# Side-chain substitutions in an antibody against a virulence factor domain

The surface covered by this antibody combined strands, helices and a short loop of a virulence factor domain-containing protein from Gammaproteobacteria. It offered charged, polar and hydrophobic side chains, along with exposed backbone.

Target sequence, possibly one domain of the protein: MAKVKIRYWKNIPVSVHVTGETDKANVQLPKIYMVTVDAVATKTGLTGAGDYVAGFRAESIERDGEAQAIASAVIDELKEKYPPTWLREQRMLAGISAEIESRIEAESQ

Starting antibody Fv: VH: QVQLVQSGAEVKKPGASVKVSCKASGYTFEDSAMNWVRQAPGQGLEWIGWIFIEFGIKKYNEKFKGRVTMTRDTSISTAYMELSRLRSDDTAVYYCATNLEDGNHALAYWGQGTLVTVSS VL: DIQMTQSPSSLSASVGDRVTITCKASQNIYKRLAWFQQKPGKAPKALIYSASKLESGVPSRFSGSGSGTDFTLTISSLQPEDFATYYCQQDYSTPSTFGQGTKLEIK

Folding the sequences together gives this model.
């Protein structure tokens, strides 16, 4: 049984950390997730180190299997639950400038 | 027990670079931001920047942009600040200070400081 | 850049006195203000975060108040160990900035 820690910034997932009995895996979500976090933080005035750090939280679950396989599966589940269209909504709700949106689109698939 | 232990004092000539280290213990290093702050002799505090350890996301005081580099090595729980093209007015005590994730927005923990002296 | 202006620059007070130190921001920083104490030769120590919340282990005689642009640090009954310089810091906007400091001397 492996422990799976999913890190979020507010409601945006950013990384998956799996600790098994004999193995570990630490995997970040695709770059557009953290780029979206930074864009939202900037627009909502949460750019001080304290406010930025305070936005991070974690959820823990348990899964059977090898750590790397678990991490990959959880990443795929998160990408499906939080697709690019949802990330665009988060940026728009935060009032993200057109310049920031252009950068994000240029860096994503 | 949170601790931040910095590298020792340095004496440099104008134009050189200095790299100050800050070794963290007593908390999850990756879950935090490391700030760098300096204090010139007899002067107040000046914020240099912060780095969020897990992702390497950095924010710099524009005054130092182009001369300052912040990095980290998570395998040894150590953050670094490098200041290049030193000038005599860069003489100061340089501090690392952390924002812990768990509900604390202030710079709750500080290193002991590193005196950097720049003299010709 | 947001300028932080402390008042007074220095003051002298007696043990047992109530002391107030003010900090003004050049623009609205909401409650994104911290207070620090620094003794000679030592690193700063955090006292207050989010304008009014007491850091762990800080004596209850310290308190903070304010929002927007006007903030106050109060020591309700001054103790000999409170001799120090006090700084406010805003962490609302980059670059983060500190006030110029208030030196508190005990009579």
């Amino acid at each position: 049984m492996a422990k799976v820690k999913i890190r979020y910034w507010k409601n945006i997932p950013v990384s998956v950390h799996v600790t098994g009995e004999t193995d570990k895996a630490n995997v970040q979500l695709p770059k557009i997730y953290m780029v979206t976090v930074d864009a939202v933080a900037t627009k909502t005035g949460l750019t001080g180190a304290g406010d930025y750090v305070a936005g991070f939280r974690a959820e823990s679950i348990e899964r059977d299997g090898e750590a790397q396989a678990i991490a990959s599966a959880v990443i795929d589940e998160l990408k499906e639950k939080y697709p690019p269209t949802w990330l665009r909504e988060q940026r728009m709700l935060a009032g993200i400038s057109a310049e920031i949106e252009s950068r994000i689109e240029a860096e994503s698939q | 027990q949170v601790q931040l232990v910095q590298s020792g004092a340095e004496v440099k000539k104008p134009g050189a670079s200095v790299k100050v280290s800050c070794k963290a213990s007593g908390y999850t290093f990756e879950d935090s931001a490391m700030n760098w702050v300096r204090q010139a002799p007899g002067q107040g505090l000046e914020w240099i920047g912060w780095i969020f350890i897990e992702f390497g996301i950095k924010k710099y005081n524009e005054k130092f942009k182009g001369r300052v580099t912040m990095t980290r090595d998570t395998s040894i729980s150590t953050a670094y600040m490098e200041l290049s093209r030193l000038r005599s007015d860069d003489t100061a005590v340089y501090y690392c200070a952390t924002n812990l994730e768990d509900g604390n927005h202030a710079l709750a923990y500080w290193g002991q400081g590193t005196l950097v002296t720049v003299s010709s | 850049d947001i300028q932080m202006t402390q008042s007074p620059s220095s003051l002298s007070a007696s043990v047992g006195d109530r002391v107030t130190i003010t900090c003004k921001a050049s623009q609205n920083i909401y409650k994104r203000l911290a207070w620090f104490q620094q003794k000679p030769g030592k690193a700063p120590k955090a006292l207050i975060y989010s304008a009014s919340k007491l850091e762990s282990g800080v004596p209850s005689r310290f308190s903070g108040s304010g929002s927007g642009t006007d903030f106050t640090l109060t020591i309700s009954s001054l103790q000999p160990e409170d001799f120090a310089t006090y700084y406010c810091q805003q962490d609302y906007s980059t670059p983060s900035t500190f006030g110029q400091g208030t030196k508190l001397e005990i009579k």

Residues are numbered sequentially along each chain, not by an antibody numbering scheme. All structures and outcomes here were computed, and none was measured in an experiment.

In the starting model, the target's strands presented basic K5 and R7 beside polar S15 and H17. Heavy-chain D31 and E54 bound this patch, while heavy-chain W50, F52, F55 and I57 covered a largely hydrophobic area that included target V14, M34, A49, Y52, V53 and F56. Heavy-chain K59 paired with target D38, and light-chain R32 with target D51. Each variant was compared with the parent, meaning the best design up to that point.

## Light-chain Y92K

Light-chain Y92K gave a better predicted binder. The tyrosine, in CDR-L3, had only grazed target G45 and G48, whereas the lysine formed a salt bridge with target D51. A flexible, positive side chain probably made better use of this acidic neighborhood than a loosely placed ring. The variant became the parent.

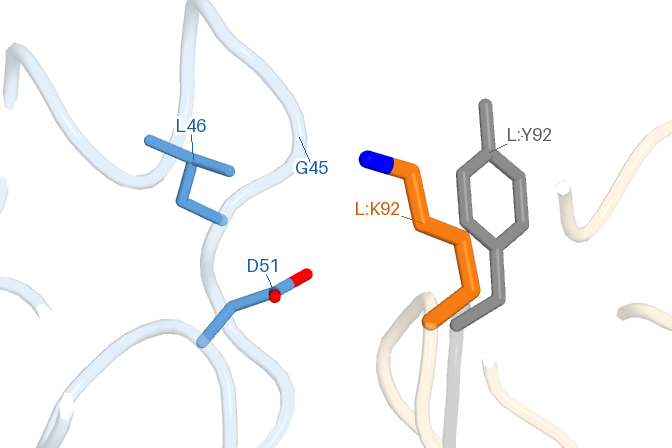
Light-chain Y92K near target G45, L46 and D51, with the old side chain in gray, the new one in orange and target residues in blue. These views use one predicted model apiece and draw its polar contacts as dashes; the text goes by what most predictions agree on, which may be fewer bonds.

## Heavy-chain D31F

Heavy-chain D31F was predicted to be helpful. The CDR-H1 aspartate had formed a salt bridge with target R7, and the phenylalanine instead packed against target R7 and H17. Aromatic rings can lie against the flat faces of arginine and histidine, which may have been worth more than an exposed charge pair. F31 was carried forward.

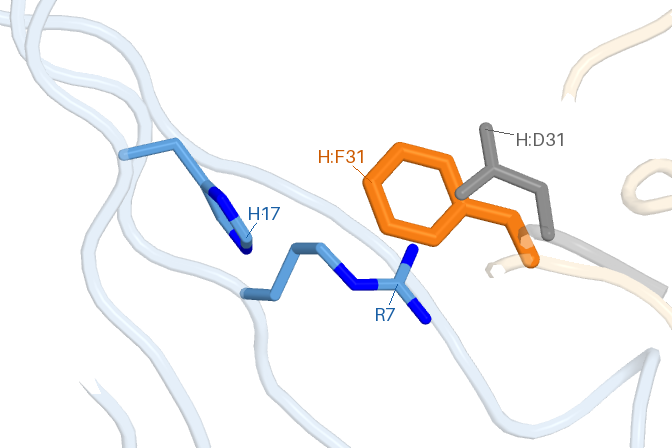
Heavy-chain D31F beside target R7 and H17.

## Heavy-chain F55Y and D102E

Together, heavy-chain F55Y and D102E made a poorer predicted binder. In CDR-H2, the tyrosine kept the phenylalanine's packing against target V14, Q28 and M34 and added a hydrogen bond to the V14 backbone. In CDR-H3, the aspartate had brushed target A54, but the glutamate found no stable contact. This variant could not show which substitution was responsible, and neither was kept.

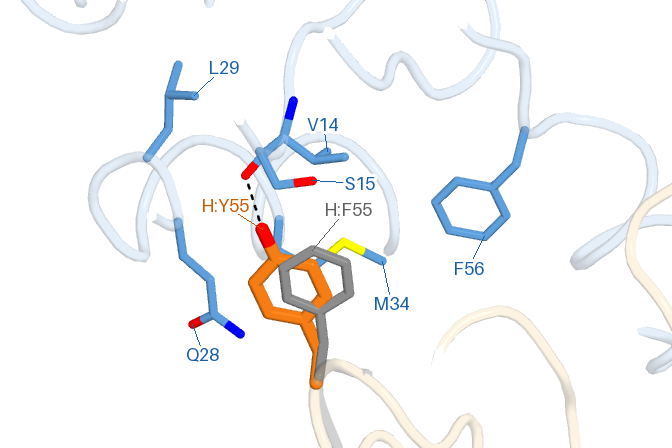
Heavy-chain F55Y, from the double substitution, among target V14, S15, Q28, L29, M34 and F56.

## Heavy-chain F31L

With heavy-chain F31L, the antibody was a poorer predicted binder. Leucine still packed against target R7 but no longer against H17, and light-chain D91 lost its hydrogen bond to the backbone of target G50. Hydrophobicity alone seemed insufficient here, perhaps because a branched side chain lacks the ring's broad face. The parent kept F31.

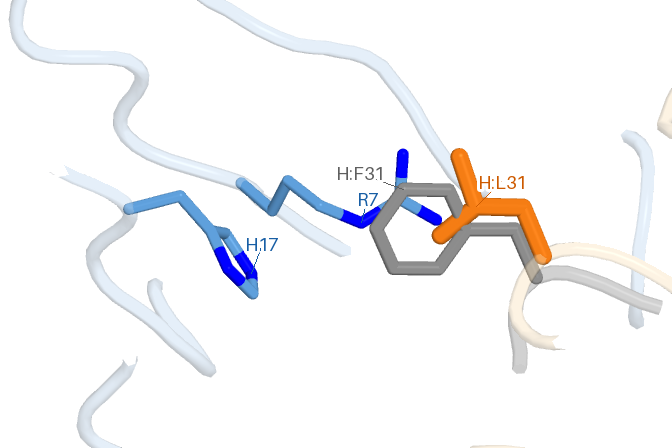
Heavy-chain F31L next to target R7 and H17.

## Heavy-chain A33R

Heavy-chain A33R was predicted to be very harmful. The CDR-H1 alanine had lightly touched target A49 and V53, and with arginine the complex could not be modelled with confidence. A long, charged side chain probably did not fit against these nonpolar residues, though no reliable contacts were available to check this. Alanine stayed.

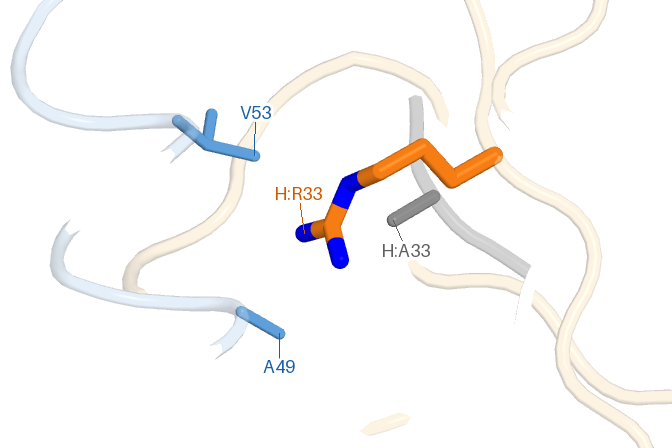
Heavy-chain A33R, shown with target A49 and V53.

## Light-chain Y30L

Light-chain Y30L was predicted to be harmless, leaving the design about level with the parent. The CDR-L1 tyrosine had made only glancing contact with target E101, and leucine made no lasting contact, suggesting a peripheral position. Heavy-chain F31 also lost its packing against target H17, so that contact alone was unlikely to explain the preference for phenylalanine. The parent was retained.

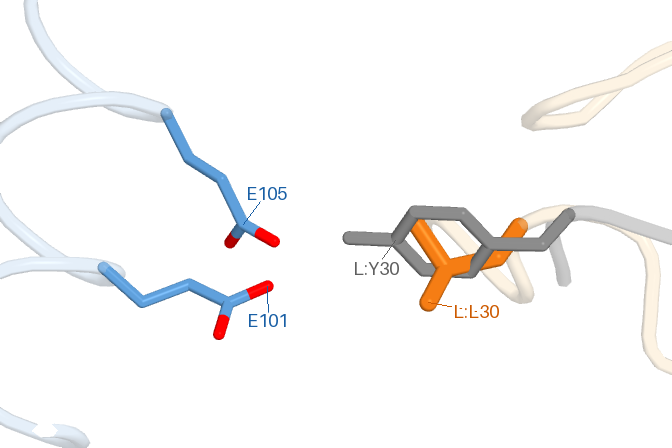
Light-chain Y30L with target E101 and E105.

## Heavy-chain F55I

The heavy-chain F55I variant was a poorer predicted binder. Isoleucine preserved packing against target V14 and M34 but gave up Q28, and heavy-chain F31 lost contact with target H17. The smaller, branched side chain apparently filled this site less completely than the ring, and it was not adopted.

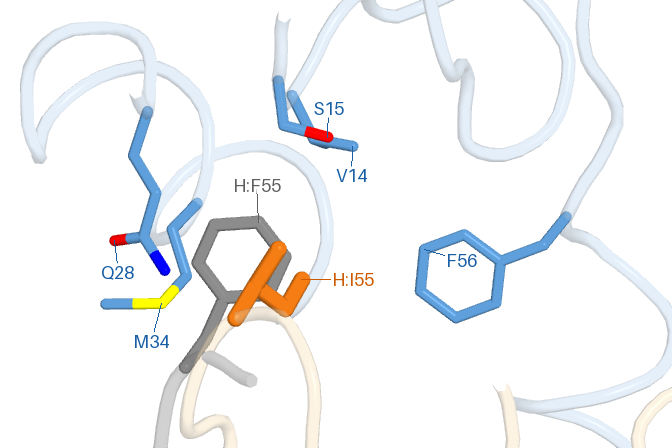
Heavy-chain F55I amid target V14, S15, Q28, M34 and F56.

## Heavy-chain E54K

The charge reversal heavy-chain E54K was predicted to be harmful. The CDR-H2 glutamate had made a salt bridge with target R7, hydrogen bonds to S15 and H17, and a backbone hydrogen bond to Q28. Lysine merely packed against Q28. Heavy-chain F31 traded target H17 for F56, and light-chain K92 lost a hydrogen bond to the backbone of target G45. Dismantling the polar network and bringing a positive charge near target R7 probably explained the decline. E54 remained.

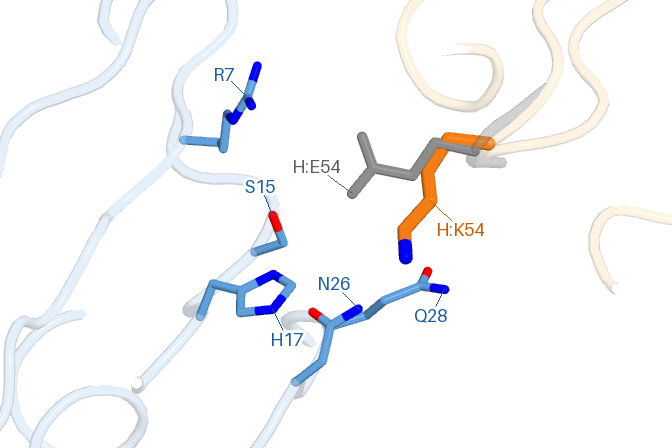
Heavy-chain E54K near target R7, S15, H17, N26 and Q28.

## Heavy-chain A33Y

Heavy-chain A33Y produced a much poorer predicted binder. The tyrosine packed against target V53, which alanine had only brushed, and light-chain D91 gained contacts with target G50. However, heavy-chain W50 lost target G48, heavy-chain F52 lost target V53, and heavy-chain K59 lost its salt bridge to target D38. Taken with the arginine result, this suggested that bulk at position 33 crowded the interface. A33 was kept.

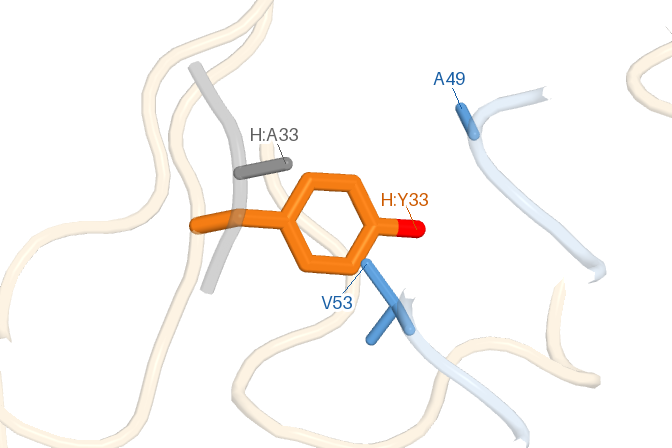
Heavy-chain A33Y beside target A49 and V53.

## Heavy-chain F52R

For heavy-chain F52R, the predicted effect was severely harmful. The CDR-H2 phenylalanine had rested against target V53 and F56, whereas the arginine variant yielded no trustworthy binding arrangement. A positive charge plausibly suited neither this hydrophobic patch nor nearby target R7. The parent was unchanged.

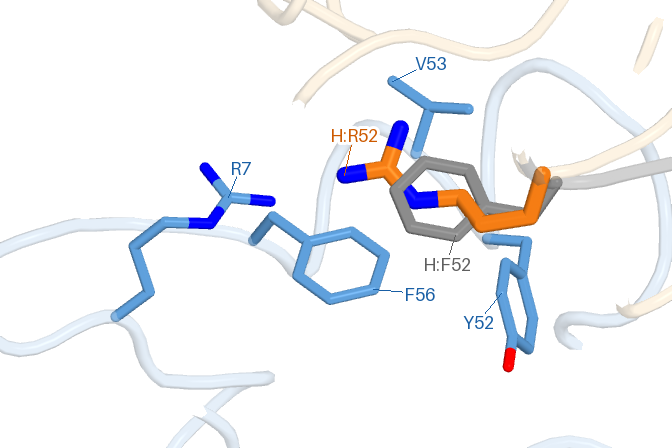
Heavy-chain F52R, shown with target R7, Y52, V53 and F56.

## Light-chain D91F

Light-chain D91F was predicted to be harmful. The CDR-L3 aspartate had packed against target G48 and hydrogen-bonded to the backbone of A49 and G50. Phenylalanine contacted only G50, through packing and a bond between the two backbones. Heavy-chain W50 and F52 also lost target G48 and V53, respectively. A carboxylate can accept hydrogen bonds from exposed amides at the start of a helix, a role the ring presumably could not replace. D91 stayed.

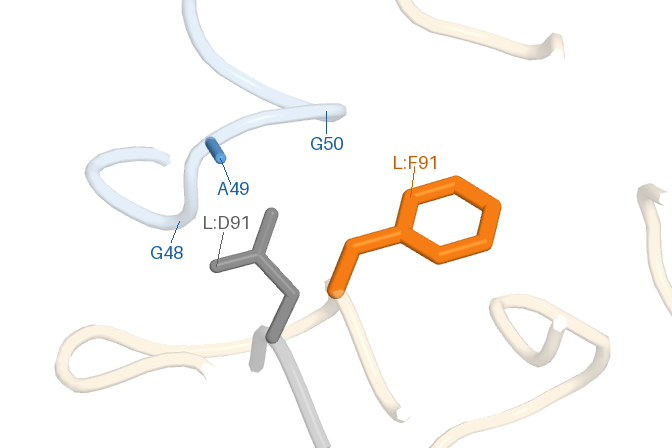
Light-chain D91F against target G48, A49 and G50.

## Heavy-chain F52Y and I57T

Combining heavy-chain F52Y and I57T yielded a better predicted binder. The new tyrosine kept the phenylalanine's packing against target V53 and F56, added packing against target Y52, and hydrogen-bonded to target R7. Nearby in CDR-H2, isoleucine had packed against target M34 and Y52. Threonine gave up M34 but both packed against and hydrogen-bonded to target Y52.

The gain came despite loss of the salt bridge between heavy-chain K59 and target D38. Each new hydroxyl found a partner, which may have helped, but neither substitution was tested alone. Both entered the parent.

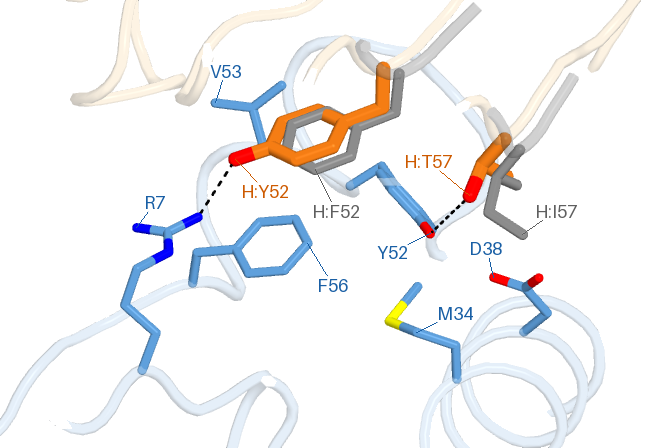
Heavy-chain F52Y and I57T with target R7, M34, D38, Y52, V53 and F56.

## Heavy-chain F55Y

On its own in this parent, heavy-chain F55Y gave a far poorer predicted binder. Phenylalanine had packed against target V14, S15, Q28, M34 and F56. Tyrosine kept most of this and hydrogen-bonded to S15, but heavy-chain E54 lost its backbone hydrogen bond to target Q28, and heavy-chain F31 lost target H17. The hydroxyl may have strained a snug site, although the contacts did not fully explain so large a drop. F55 was retained.

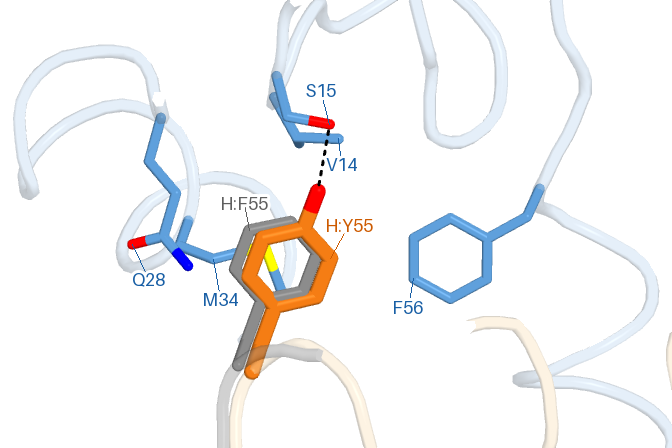
Heavy-chain F55Y among target V14, S15, Q28, M34 and F56.

## Heavy-chain F31D and N35I

The CDR-H1 pair heavy-chain F31D and N35I was predicted to be harmful. Aspartate formed salt bridges with target K5 and R7 and still packed against R7, but lost the ring's contact with H17. Isoleucine packed against target A49, which asparagine had scarcely reached. Heavy-chain W50 and light-chain T94 also gained hydrogen bonds to target T47. The decline agreed with the earlier preference for F31, but the effect of N35I could not be separated. Neither was carried forward.

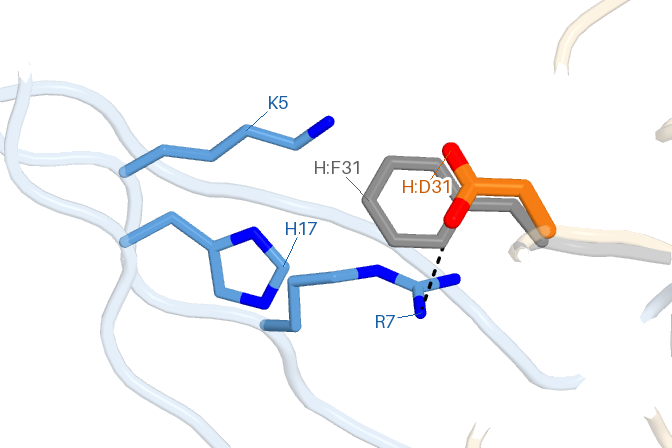
Heavy-chain F31D, from the double substitution, near target K5, R7 and H17.

## Light-chain R32Y

Light-chain R32Y left the antibody a poorer predicted binder. The CDR-L1 arginine had packed against target D51 and formed a salt bridge with it. Tyrosine kept the packing but offered only a hydrogen bond, while heavy-chain E101 gained contact with target V53. A neutral donor was apparently a weaker partner for this acid than a positive charge, and R32 stayed.

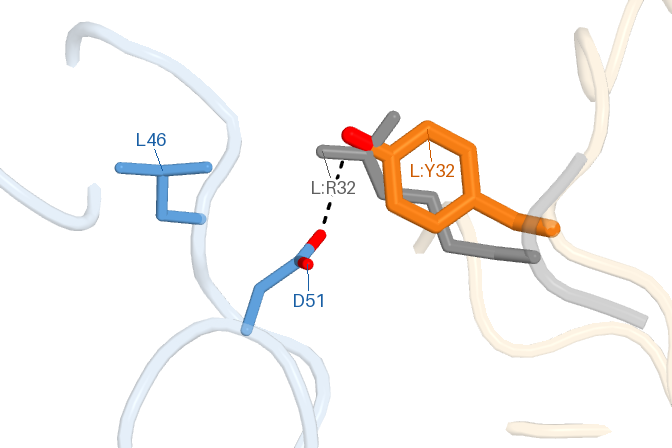
Light-chain R32Y beside target L46 and D51.

## The resulting design

The best design carried light-chain Y92K and heavy-chain D31F, F52Y and I57T. It was a far better predicted binder than the starting antibody, with a confidently modelled interface.

Final sequences: VH: QVQLVQSGAEVKKPGASVKVSCKASGYTFEFSAMNWVRQAPGQGLEWIGWIYIEFGTKKYNEKFKGRVTMTRDTSISTAYMELSRLRSDDTAVYYCATNLEDGNHALAYWGQGTLVTVSS VL: DIQMTQSPSSLSASVGDRVTITCKASQNIYKRLAWFQQKPGKAPKALIYSASKLESGVPSRFSGSGSGTDFTLTISSLQPEDFATYYCQQDKSTPSTFGQGTKLEIK

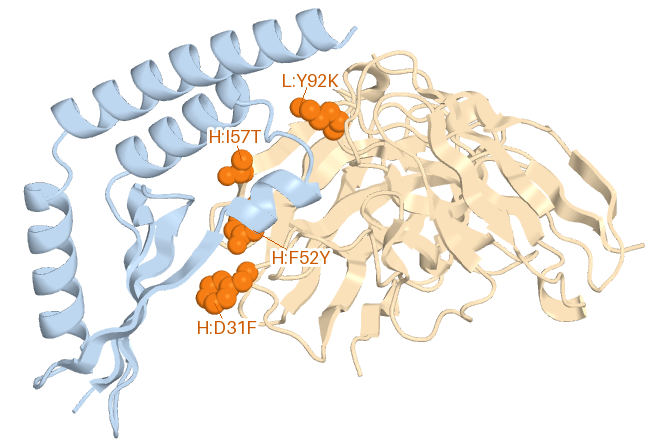
The whole final complex, with the target in pale blue, the binder in pale orange and side chains that differ from the start as orange spheres.

## What this target wants from a binder

On the target's strands, the predictions favored an acid at heavy-chain 54 to engage target R7, S15 and H17, and an aromatic ring at heavy-chain 31 to lie against target R7 and H17. At heavy-chain 55, beside target V14, Q28 and M34, they favored phenylalanine over both isoleucine and tyrosine.

Around target Y52, V53 and F56, they favored heavy-chain Y52 and T57 as a pair, combining packing with hydrogen bonds. Heavy-chain W50 covered target G48, A49 and Y52, and heavy-chain N99 packed against target A49, though neither was varied.

In the light chain, they favored aspartate at 91 for the backbone of target A49 and G50, and positive side chains at 32 and 92, near target D51. In the final model, light-chain R32 held the salt bridge, while light-chain K92 bonded to the backbone of target G45.

The predictions argued against bulk at heavy-chain 33, positive charge at heavy-chain 52 or 54, and aromatic rings in place of the charges at light-chain 32 and 91. A new hydrogen bond or salt bridge did not guarantee a predicted gain, so each is best judged together with the contacts lost around it.